# Interface mutations in a nanobody against a DUF1413 domain-containing protein

Target, a DUF1413 domain-containing protein from Coriobacteriia: MNHAKWLEQARQYLDTNVKVGQTFECKSLFPEHKWNQLTRGERISFGQYFANEVKEGRIPGVIRIDRAKNNHSIYKKDN

Starting nanobody: EVQLLESGGGEVQPGGSLRLSCAASGFTFSDYIMSWYRQAPGKQREWVSTITWSGSTHYAESVKGRFTISRDNAKNTLYLQMSSLRAEDTAVYYCAKEEILSSSGGNPNSPQAYWGQGTLVTVKP

Structure prediction before any mutation:
Amino acid sequence: MNHAKWLEQARQYLDTNVKVGQTFECKSLFPEHKWNQLTRGERISFGQYFANEVKEGRIPGVIRIDRAKNNHSIYKKDN
Amino acid sequence: EVQLLESGGGEVQPGGSLRLSCAASGFTFSDYIMSWYRQAPGKQREWVSTITWSGSTHYAESVKGRFTISRDNAKNTLYLQMSSLRAEDTAVYYCAKEEILSSSGGNPNSPQAYWGQGTLVTVKP
Repeated sequence: MNHAKWLEQARQYLDTNVKVGQTFECKSLFPEHKWNQLTRGERISFGQYFANEVKEGRIPGVIRIDRAKNNHSIYKKDN
Repeated sequence: EVQLLESGGGEVQPGGSLRLSCAASGFTFSDYIMSWYRQAPGKQREWVSTITWSGSTHYAESVKGRFTISRDNAKNTLYLQMSSLRAEDTAVYYCAKEEILSSSGGNPNSPQAYWGQGTLVTVKP
């Protein structure tokens, strides 16, 4: 799996389809069938990659607001 | 079935304080992320503050340090304590039950959130 390519798809979806105020998980940014084709390890690896990009401020307008019971990060589009 | 009833709005002088309440019913309140939004005349509804099920709090930059969100899960009630109010805080304030966005390419019309009828806050010029 190519993290940079997947991140670009996620950024494009965030810019065009996610409205200010919407709450989401990393998987929300991809078609369900595409996400489900990943292995468990790939989903975890990309989830950590995405979280780090948010933490470092490289995904504008996105904040992490909590973790779900399954330890997935919960994000919000704040601008 | 989801019902959210905001109260506590009113007229206030600049620098004043108000406390908003939102009584929630029709869902297990403690399981959900709750937020406040506001809408000034002629503007889009904007996010103000969020409190999660674990009690983590987040604020729009324009209200940081002035507003405090809290929740009382025993009373199914969400609160917004507003201080140092300014004219630009004049708006209808909405309580919201947040929904997590489903996958992309799914149903694009899935509700973002449920919210109430709102309560008006007017800060005099």

The site centred on target strands spanning Gly21 to Phe24, Ile63 to Ala68 and Ile74 to Lys76. The nanobody's CDR2 lay against the second stretch, while CDR3 followed the first toward neighbouring helices. Binder Glu98 and framework residues Tyr37 and Trp47 met target Lys76. Numbering is sequential along each chain, without an antibody scheme.

All structures and binding outcomes were computed predictions, not measurements. Each round mutated the template, meaning the best design so far.

## CDR2 and CDR3 along the target strands

In round 1, introducing serine 56 to asparagine, serine 104 to leucine and glutamine 112 to methionine produced essentially no change in predicted binding, and none was kept. Binder position 56 switched its hydrogen bond from the target's Ile65 backbone to Asp66. Leu104 still lay against target Tyr13 and Phe30, and Met112 against target Gln22, suggesting an even exchange.

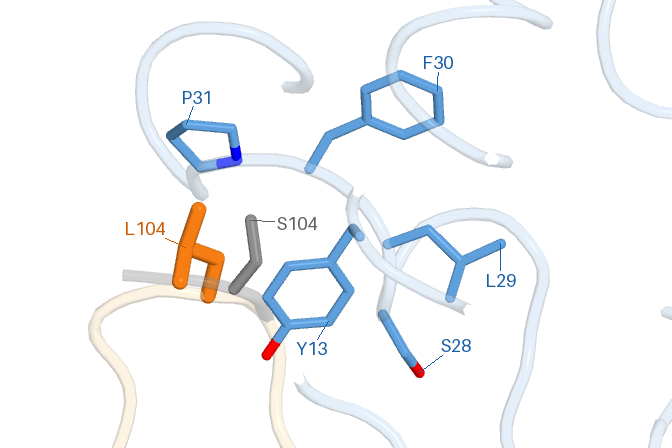
Serine 104 to leucine, with the old side chain in gray, the new in orange and target residues, including Tyr13, Phe30 and Pro31, in blue. Each close-up shows one of several predicted models, with close polar atoms joined by dashes; only those that persist from model to model count as bonds in the text.

By the model's reckoning, the round 2 variant, threonine 52 to tyrosine with glutamate 98 to aspartate, was a far weaker binder than the template. No reliable pose emerged. Tyrosine may have crowded target Ile65 and Asp66, or the shorter aspartate may have strained the salt bridge to target Lys76.

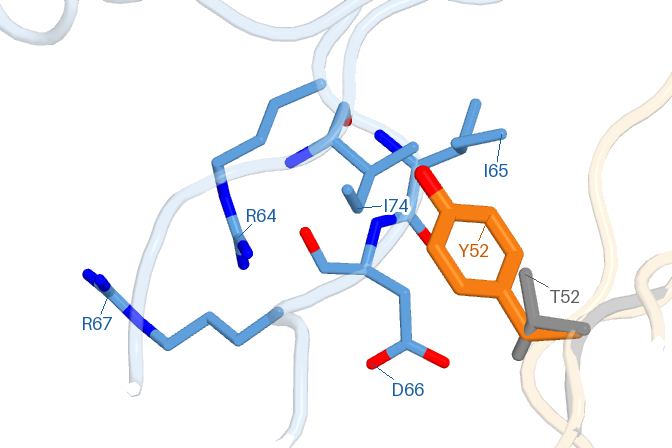
Threonine 52 to tyrosine, laid onto the template's pose near target Ile65 and Asp66.

When serine 56 to arginine and glutamine 112 to isoleucine were made in round 3, predicted affinity held about level, and the template stayed. Binder Ile112 reached beyond target Gln22 to Lys19 and Gly21, while Arg56 traded a hydrogen bond for packing against target Asp66. Gains and losses may have cancelled.

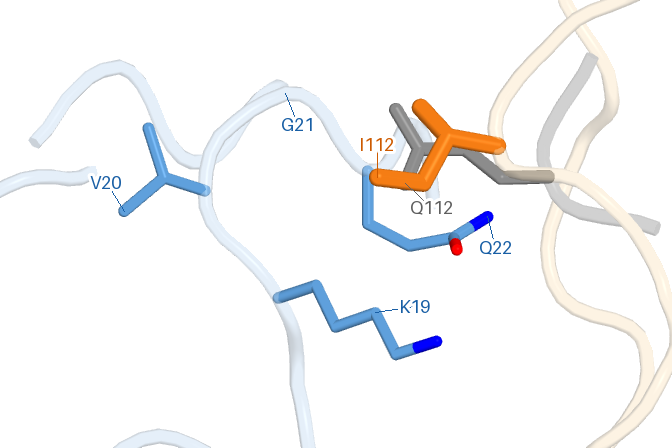
Glutamine 112 to isoleucine beside target Lys19, Gly21 and Gln22.

Round 4 evaluated threonine 52 to lysine, tryptophan 53 to methionine and glutamine 112 to asparagine. This variant was predicted to bind far more weakly and could not be placed with confidence. As in round 2, a larger residue replaced the threonine that hydrogen-bonded to target Asp66, although either accompanying mutation could have contributed.

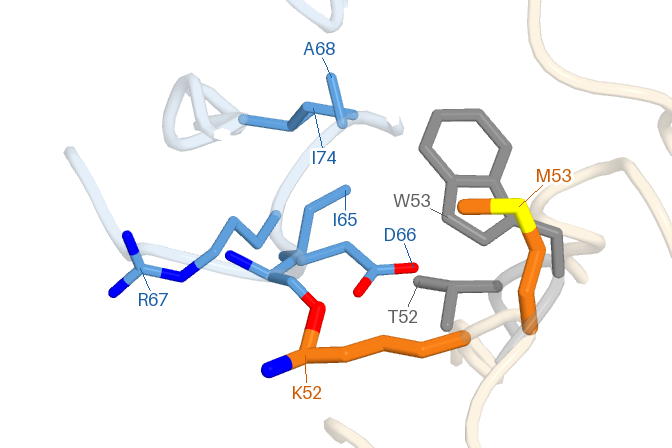
Threonine 52 to lysine and tryptophan 53 to methionine near target Asp66, Ala68 and Ile74.

In round 5, isoleucine 33 to valine, isoleucine 100 to asparagine and glutamine 112 to tyrosine produced a large loss in predicted binding. The pose was unresolved. Binder Ile100 had rested on target Phe24, a hydrophobic contact that a polar amide would probably serve poorly.

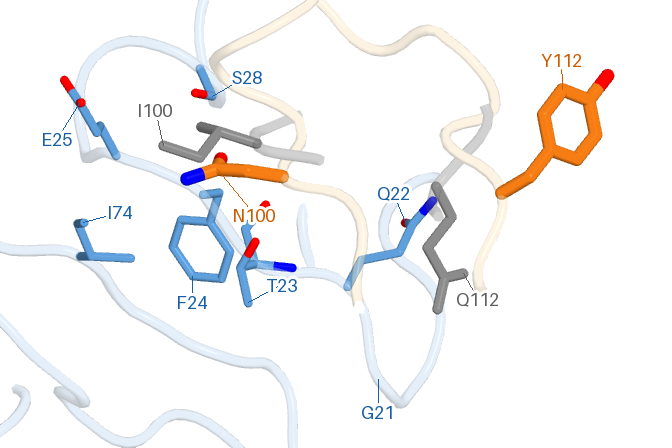
Isoleucine 100 to asparagine and glutamine 112 to tyrosine near target Gln22 and Phe24.

## The CDR3 tip and the CDR1 and CDR2 flank

The round 6 variant, serine 56 to arginine, serine 104 to proline and glutamine 112 to isoleucine, was modelled as a stronger binder and became the template. It differed from round 3 only by Pro104, which therefore made the difference in this background. Serine had hydrogen-bonded to the target backbone at Ser28 and Phe30, whereas proline, lacking a backbone NH, settled against helical target residues Lys27, Glu32 and Trp35. Its ring may have supplied packing while stiffening the loop. Binder Arg56 formed a salt bridge with target Asp66 but approached the like charge of target Arg64.

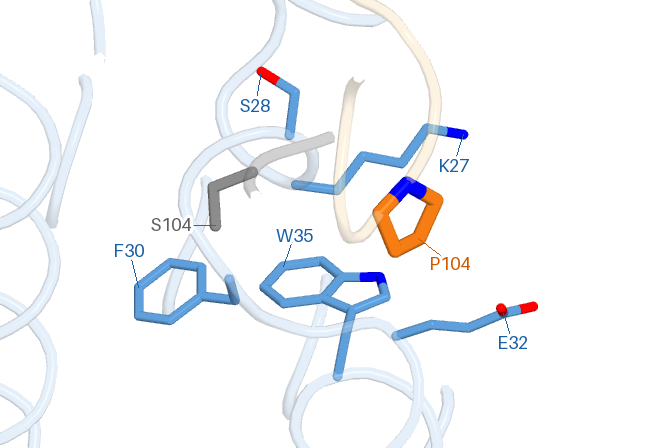
Serine 104 to proline near target Lys27, Glu32 and Trp35, with the old binder laid onto the new pose.

With isoleucine 100 to valine and proline 104 to serine in round 7, predicted affinity fell. Binder Val100 retained isoleucine's partners, but Ser104 gave up target Lys27 and Trp35, consistent with a contribution from proline's packing.

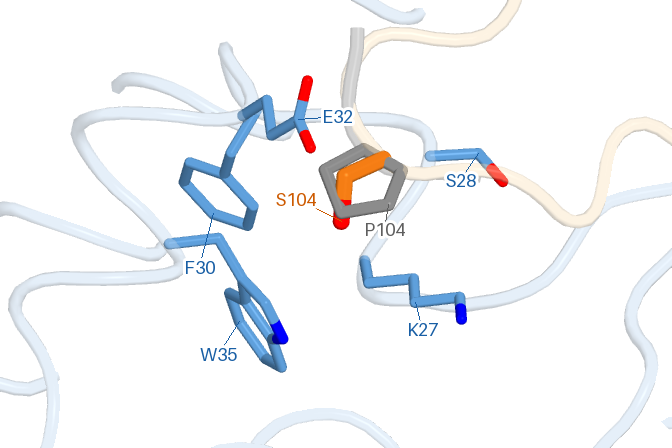
Proline 104 to serine beside target Lys27, Glu32 and Trp35.

Round 8 tested aspartate 31 to threonine, serine 54 to glycine and histidine 58 to tyrosine. Computed binding was weaker than the template's. Binder Tyr58 preserved the contacts with target Ile65, but position 31 lost a salt bridge to target Lys69 and position 54 a hydrogen bond to target Asp66. Those polar losses were a plausible cause.

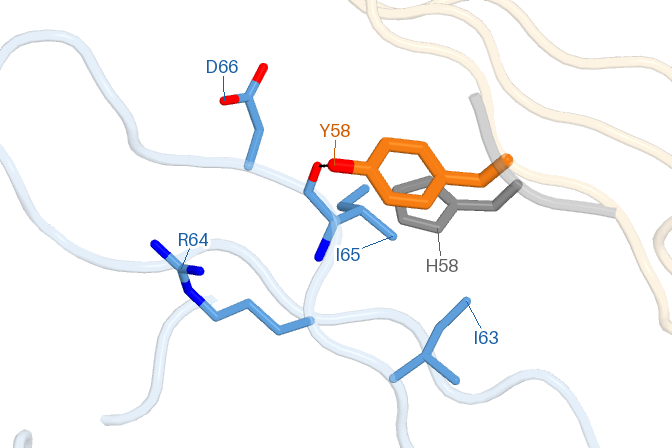
Histidine 58 to tyrosine beside target Ile63 and Ile65.

Introduced in round 9, tryptophan 53 to tyrosine, proline 104 to arginine and isoleucine 112 to glutamate reduced predicted binding. Binder Tyr53 lost contact with target Arg67, and Arg104 shifted toward target Tyr13 and Phe30. Glu112 hydrogen-bonded to target Gln22 but left Lys19 and Gly21. The new contacts apparently did not repay those surrendered.

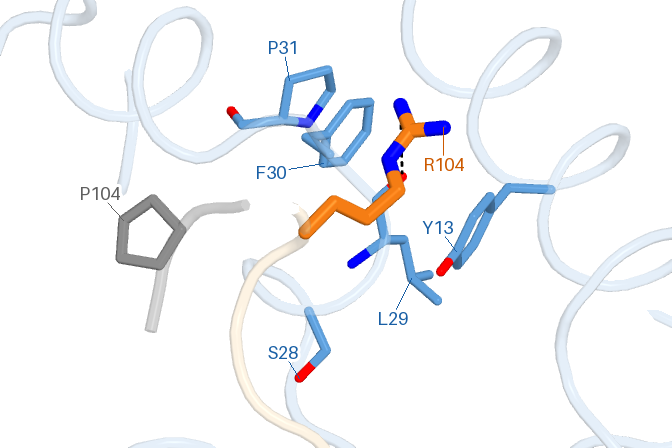
Proline 104 to arginine near target Tyr13, Phe30 and Pro31, with the old binder laid onto the new pose.

The model rated the round 10 variant, isoleucine 33 to methionine with serine 103 to glutamine, a far weaker binder. It yielded no dependable pose. Binder Ile33 had leaned on target Ile65, and Ser103 had only grazed target Lys27 and Ser28, so either site may have lacked room for a longer side chain.

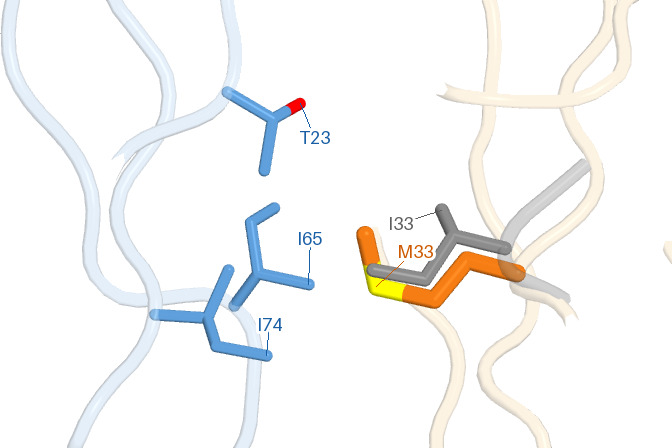
Isoleucine 33 to methionine near target Thr23, Ile65 and Ile74.

## Interface edges at target Phe30, Asp66 and Lys19

When round 11 introduced glycine 105 to alanine and serine 110 to tyrosine, expected affinity dropped. Both binder positions lost backbone hydrogen bonds, to target Phe30 and Lys19 respectively. Alanine's packing against target Tyr13 and Phe30 seemingly did not compensate.

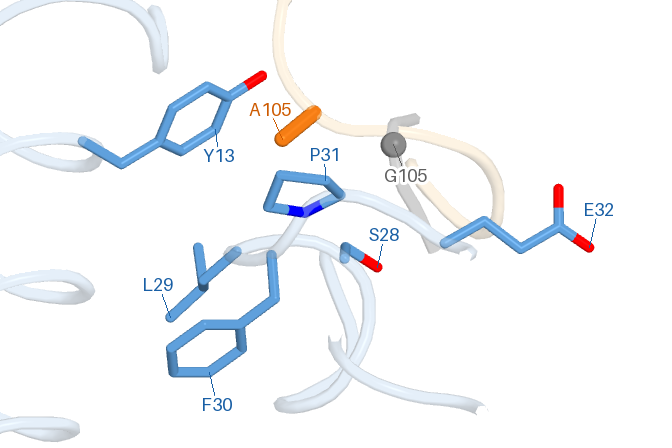
Glycine 105 to alanine beside target Tyr13 and Phe30.

Round 12 evaluated serine 54 to asparagine, histidine 58 to tyrosine and glycine 105 to lysine. This design was predicted to bind far more weakly. Binder Tyr58 again held target Ile65, but positions 52 and 54 both lost hydrogen bonds to target Asp66, and Lys105 lost the backbone bond to target Phe30. Disruption of two separate patches may explain the size of the loss.

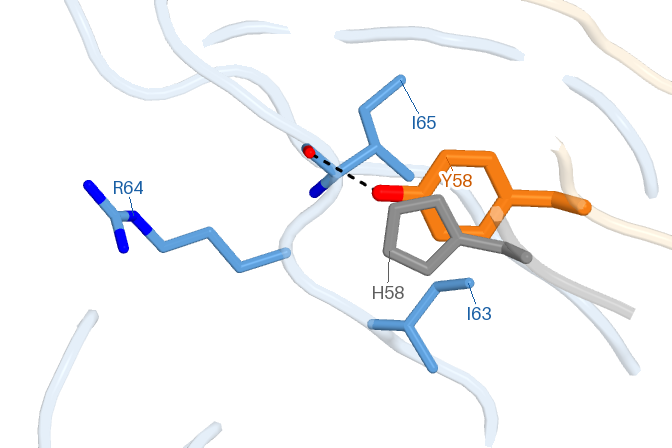
Histidine 58 to tyrosine near target Ile63, Arg64 and Ile65.

In round 13, proline 104 to tryptophan and glycine 105 to histidine produced a loss in modelled binding. Like leucine and arginine before it, binder Trp104 lay by target Tyr13 and Phe30 instead of Trp35. His105 lacked glycine's backbone bond, suggesting that the bulkier tip could not sit as before.

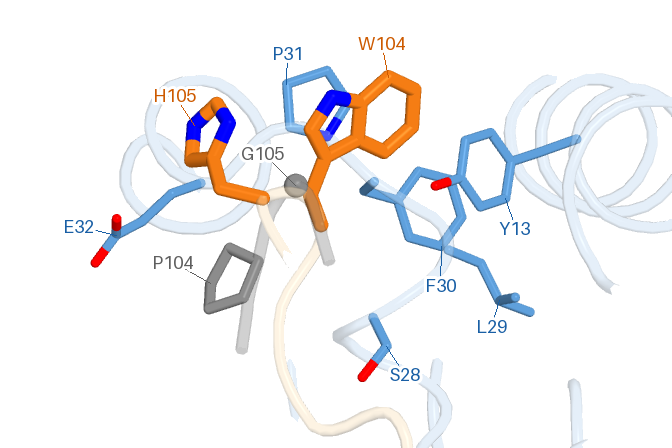
Proline 104 to tryptophan and glycine 105 to histidine near target Tyr13, Phe30 and Glu32, with the old binder laid onto the new pose.

By the model's estimate, the round 14 variant, arginine 56 to asparagine with isoleucine 112 to valine, was a weaker binder than the template. Binder Asn56 could not keep the salt bridge to target Asp66, and the shorter Val112 no longer reached target Gln22. Bonds to target Lys69 and Arg67 also disappeared, leaving no single evident cause.

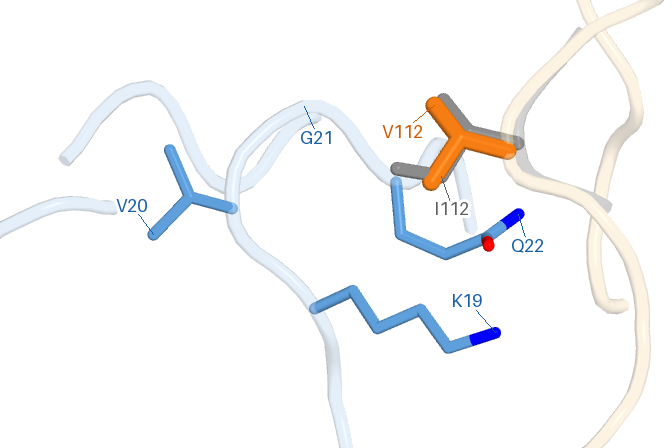
Isoleucine 112 to valine beside target Lys19, Gly21 and Gln22.

## The strand surface around target Ile74 and Lys76

With serine 35 to methionine and glycine 105 to valine in round 15, predicted affinity fell sharply. No convincing complex was obtained. Methionine may have crowded target Lys76, which serine had just brushed, or branched valine may have distorted the backbone that met target Phe30.

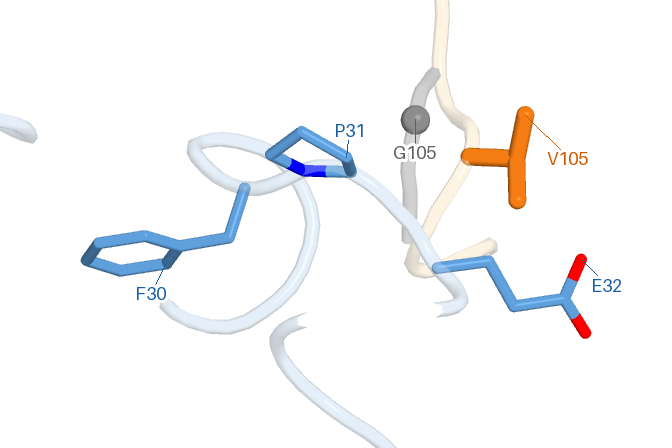
Glycine 105 to valine near target Phe30, Pro31 and Glu32.

Round 16 tested threonine 50 to tryptophan and isoleucine 112 to glutamine. Computed binding was far weaker, and the pose uncertain. Binder Thr50 had lightly touched target Ile65 and Lys76. Because the starting design had accommodated Gln112, the bulky indole was the likelier cause.

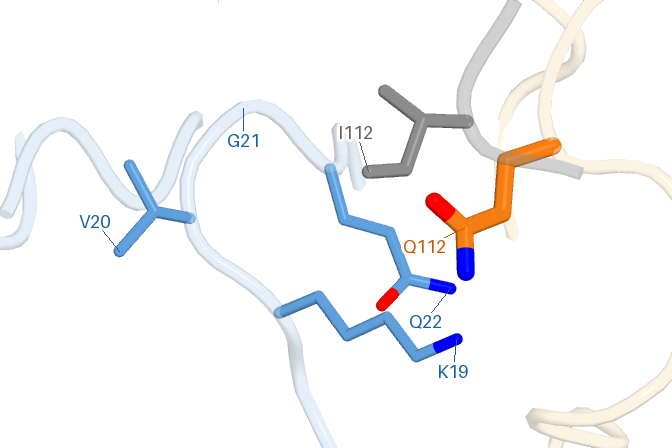
Isoleucine 112 to glutamine near target Lys19, Gly21 and Gln22.

Introduced in round 17, glutamate 98 to tyrosine and serine 102 to aspartate caused a large loss in predicted binding. Without a trustworthy pose, only chemistry suggested why: tyrosine could not form the salt bridge to target Lys76, and aspartate put a negative charge where serine had touched target Glu25.

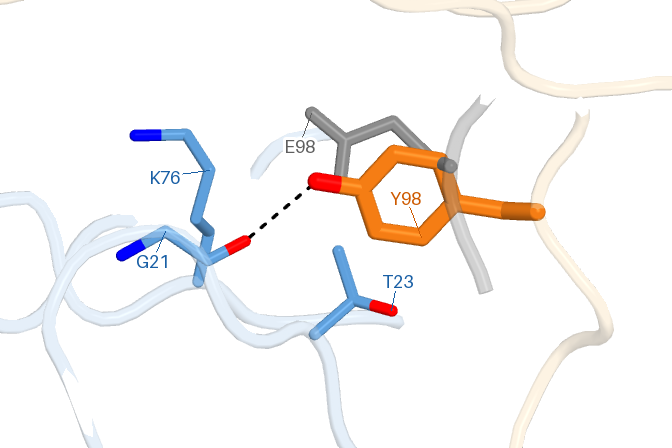
Glutamate 98 to tyrosine near target Gly21, Thr23 and Lys76.

The round 18 variant, tryptophan 53 to phenylalanine with glutamate 99 to glutamine, was modelled as a far stronger binder and became the template. Binder Phe53 lost a hydrogen bond but kept its packing against target Arg67, Ala68 and Ile74. The backbone at binder position 99 now bonded to target Thr23 as well as Gln22, while binder Ile33 gained target Ile74 and Pro108 gained target Asn17. The smaller ring or the removed charge may have improved the fit, but these modest contact changes did not fully explain the gain.

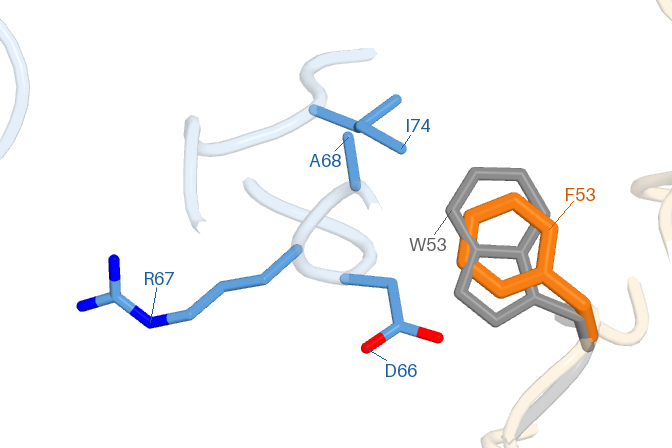
Tryptophan 53 to phenylalanine beside target Arg67, Ala68 and Ile74.

## The whole interface

The best design overall carried Phe53, Arg56, Gln99, Pro104 and Ile112, and was predicted to bind far more strongly than the starting nanobody. Its interface was modelled with moderate confidence.

Final nanobody: EVQLLESGGGEVQPGGSLRLSCAASGFTFSDYIMSWYRQAPGKQREWVSTITFSGRTHYAESVKGRFTISRDNAKNTLYLQMSSLRAEDTAVYYCAKEQILSSPGGNPNSPIAYWGQGTLVTVKP

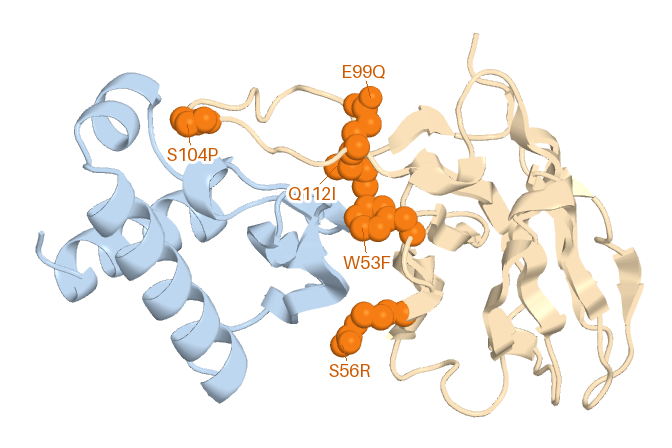
The final complex, with the target in pale blue, the binder in pale orange and side chains that differ from the start as orange spheres.

In CDR3, the predictions favored backbone pairing along target Gln22 to Glu25, hydrophobic binder residues 100 and 101 over target Phe24, and Glu98 opposite target Lys76. At the tip, they favored Pro104 against target Trp35, the best-isolated gain, followed by Gly105 bonded to target Phe30. Binder Ile112 covered target Lys19 to Gln22, though its own benefit was not established.

In CDR1 and CDR2, the favored design placed small hydroxyl side chains at 52 and 54 beside target Asp66, Asp31 opposite target Lys69, and Ile33 and His58 against target Ile65. Phenylalanine at binder position 53 and neutral glutamine at 99 were favored as a pair.

The predictions argued against larger side chains at binder positions 35, 50 and 52, any of the tested replacements for Glu98, Pro104 or Gly105, and asparagine at 100. Each of these cautions rested on variants carrying more than one mutation.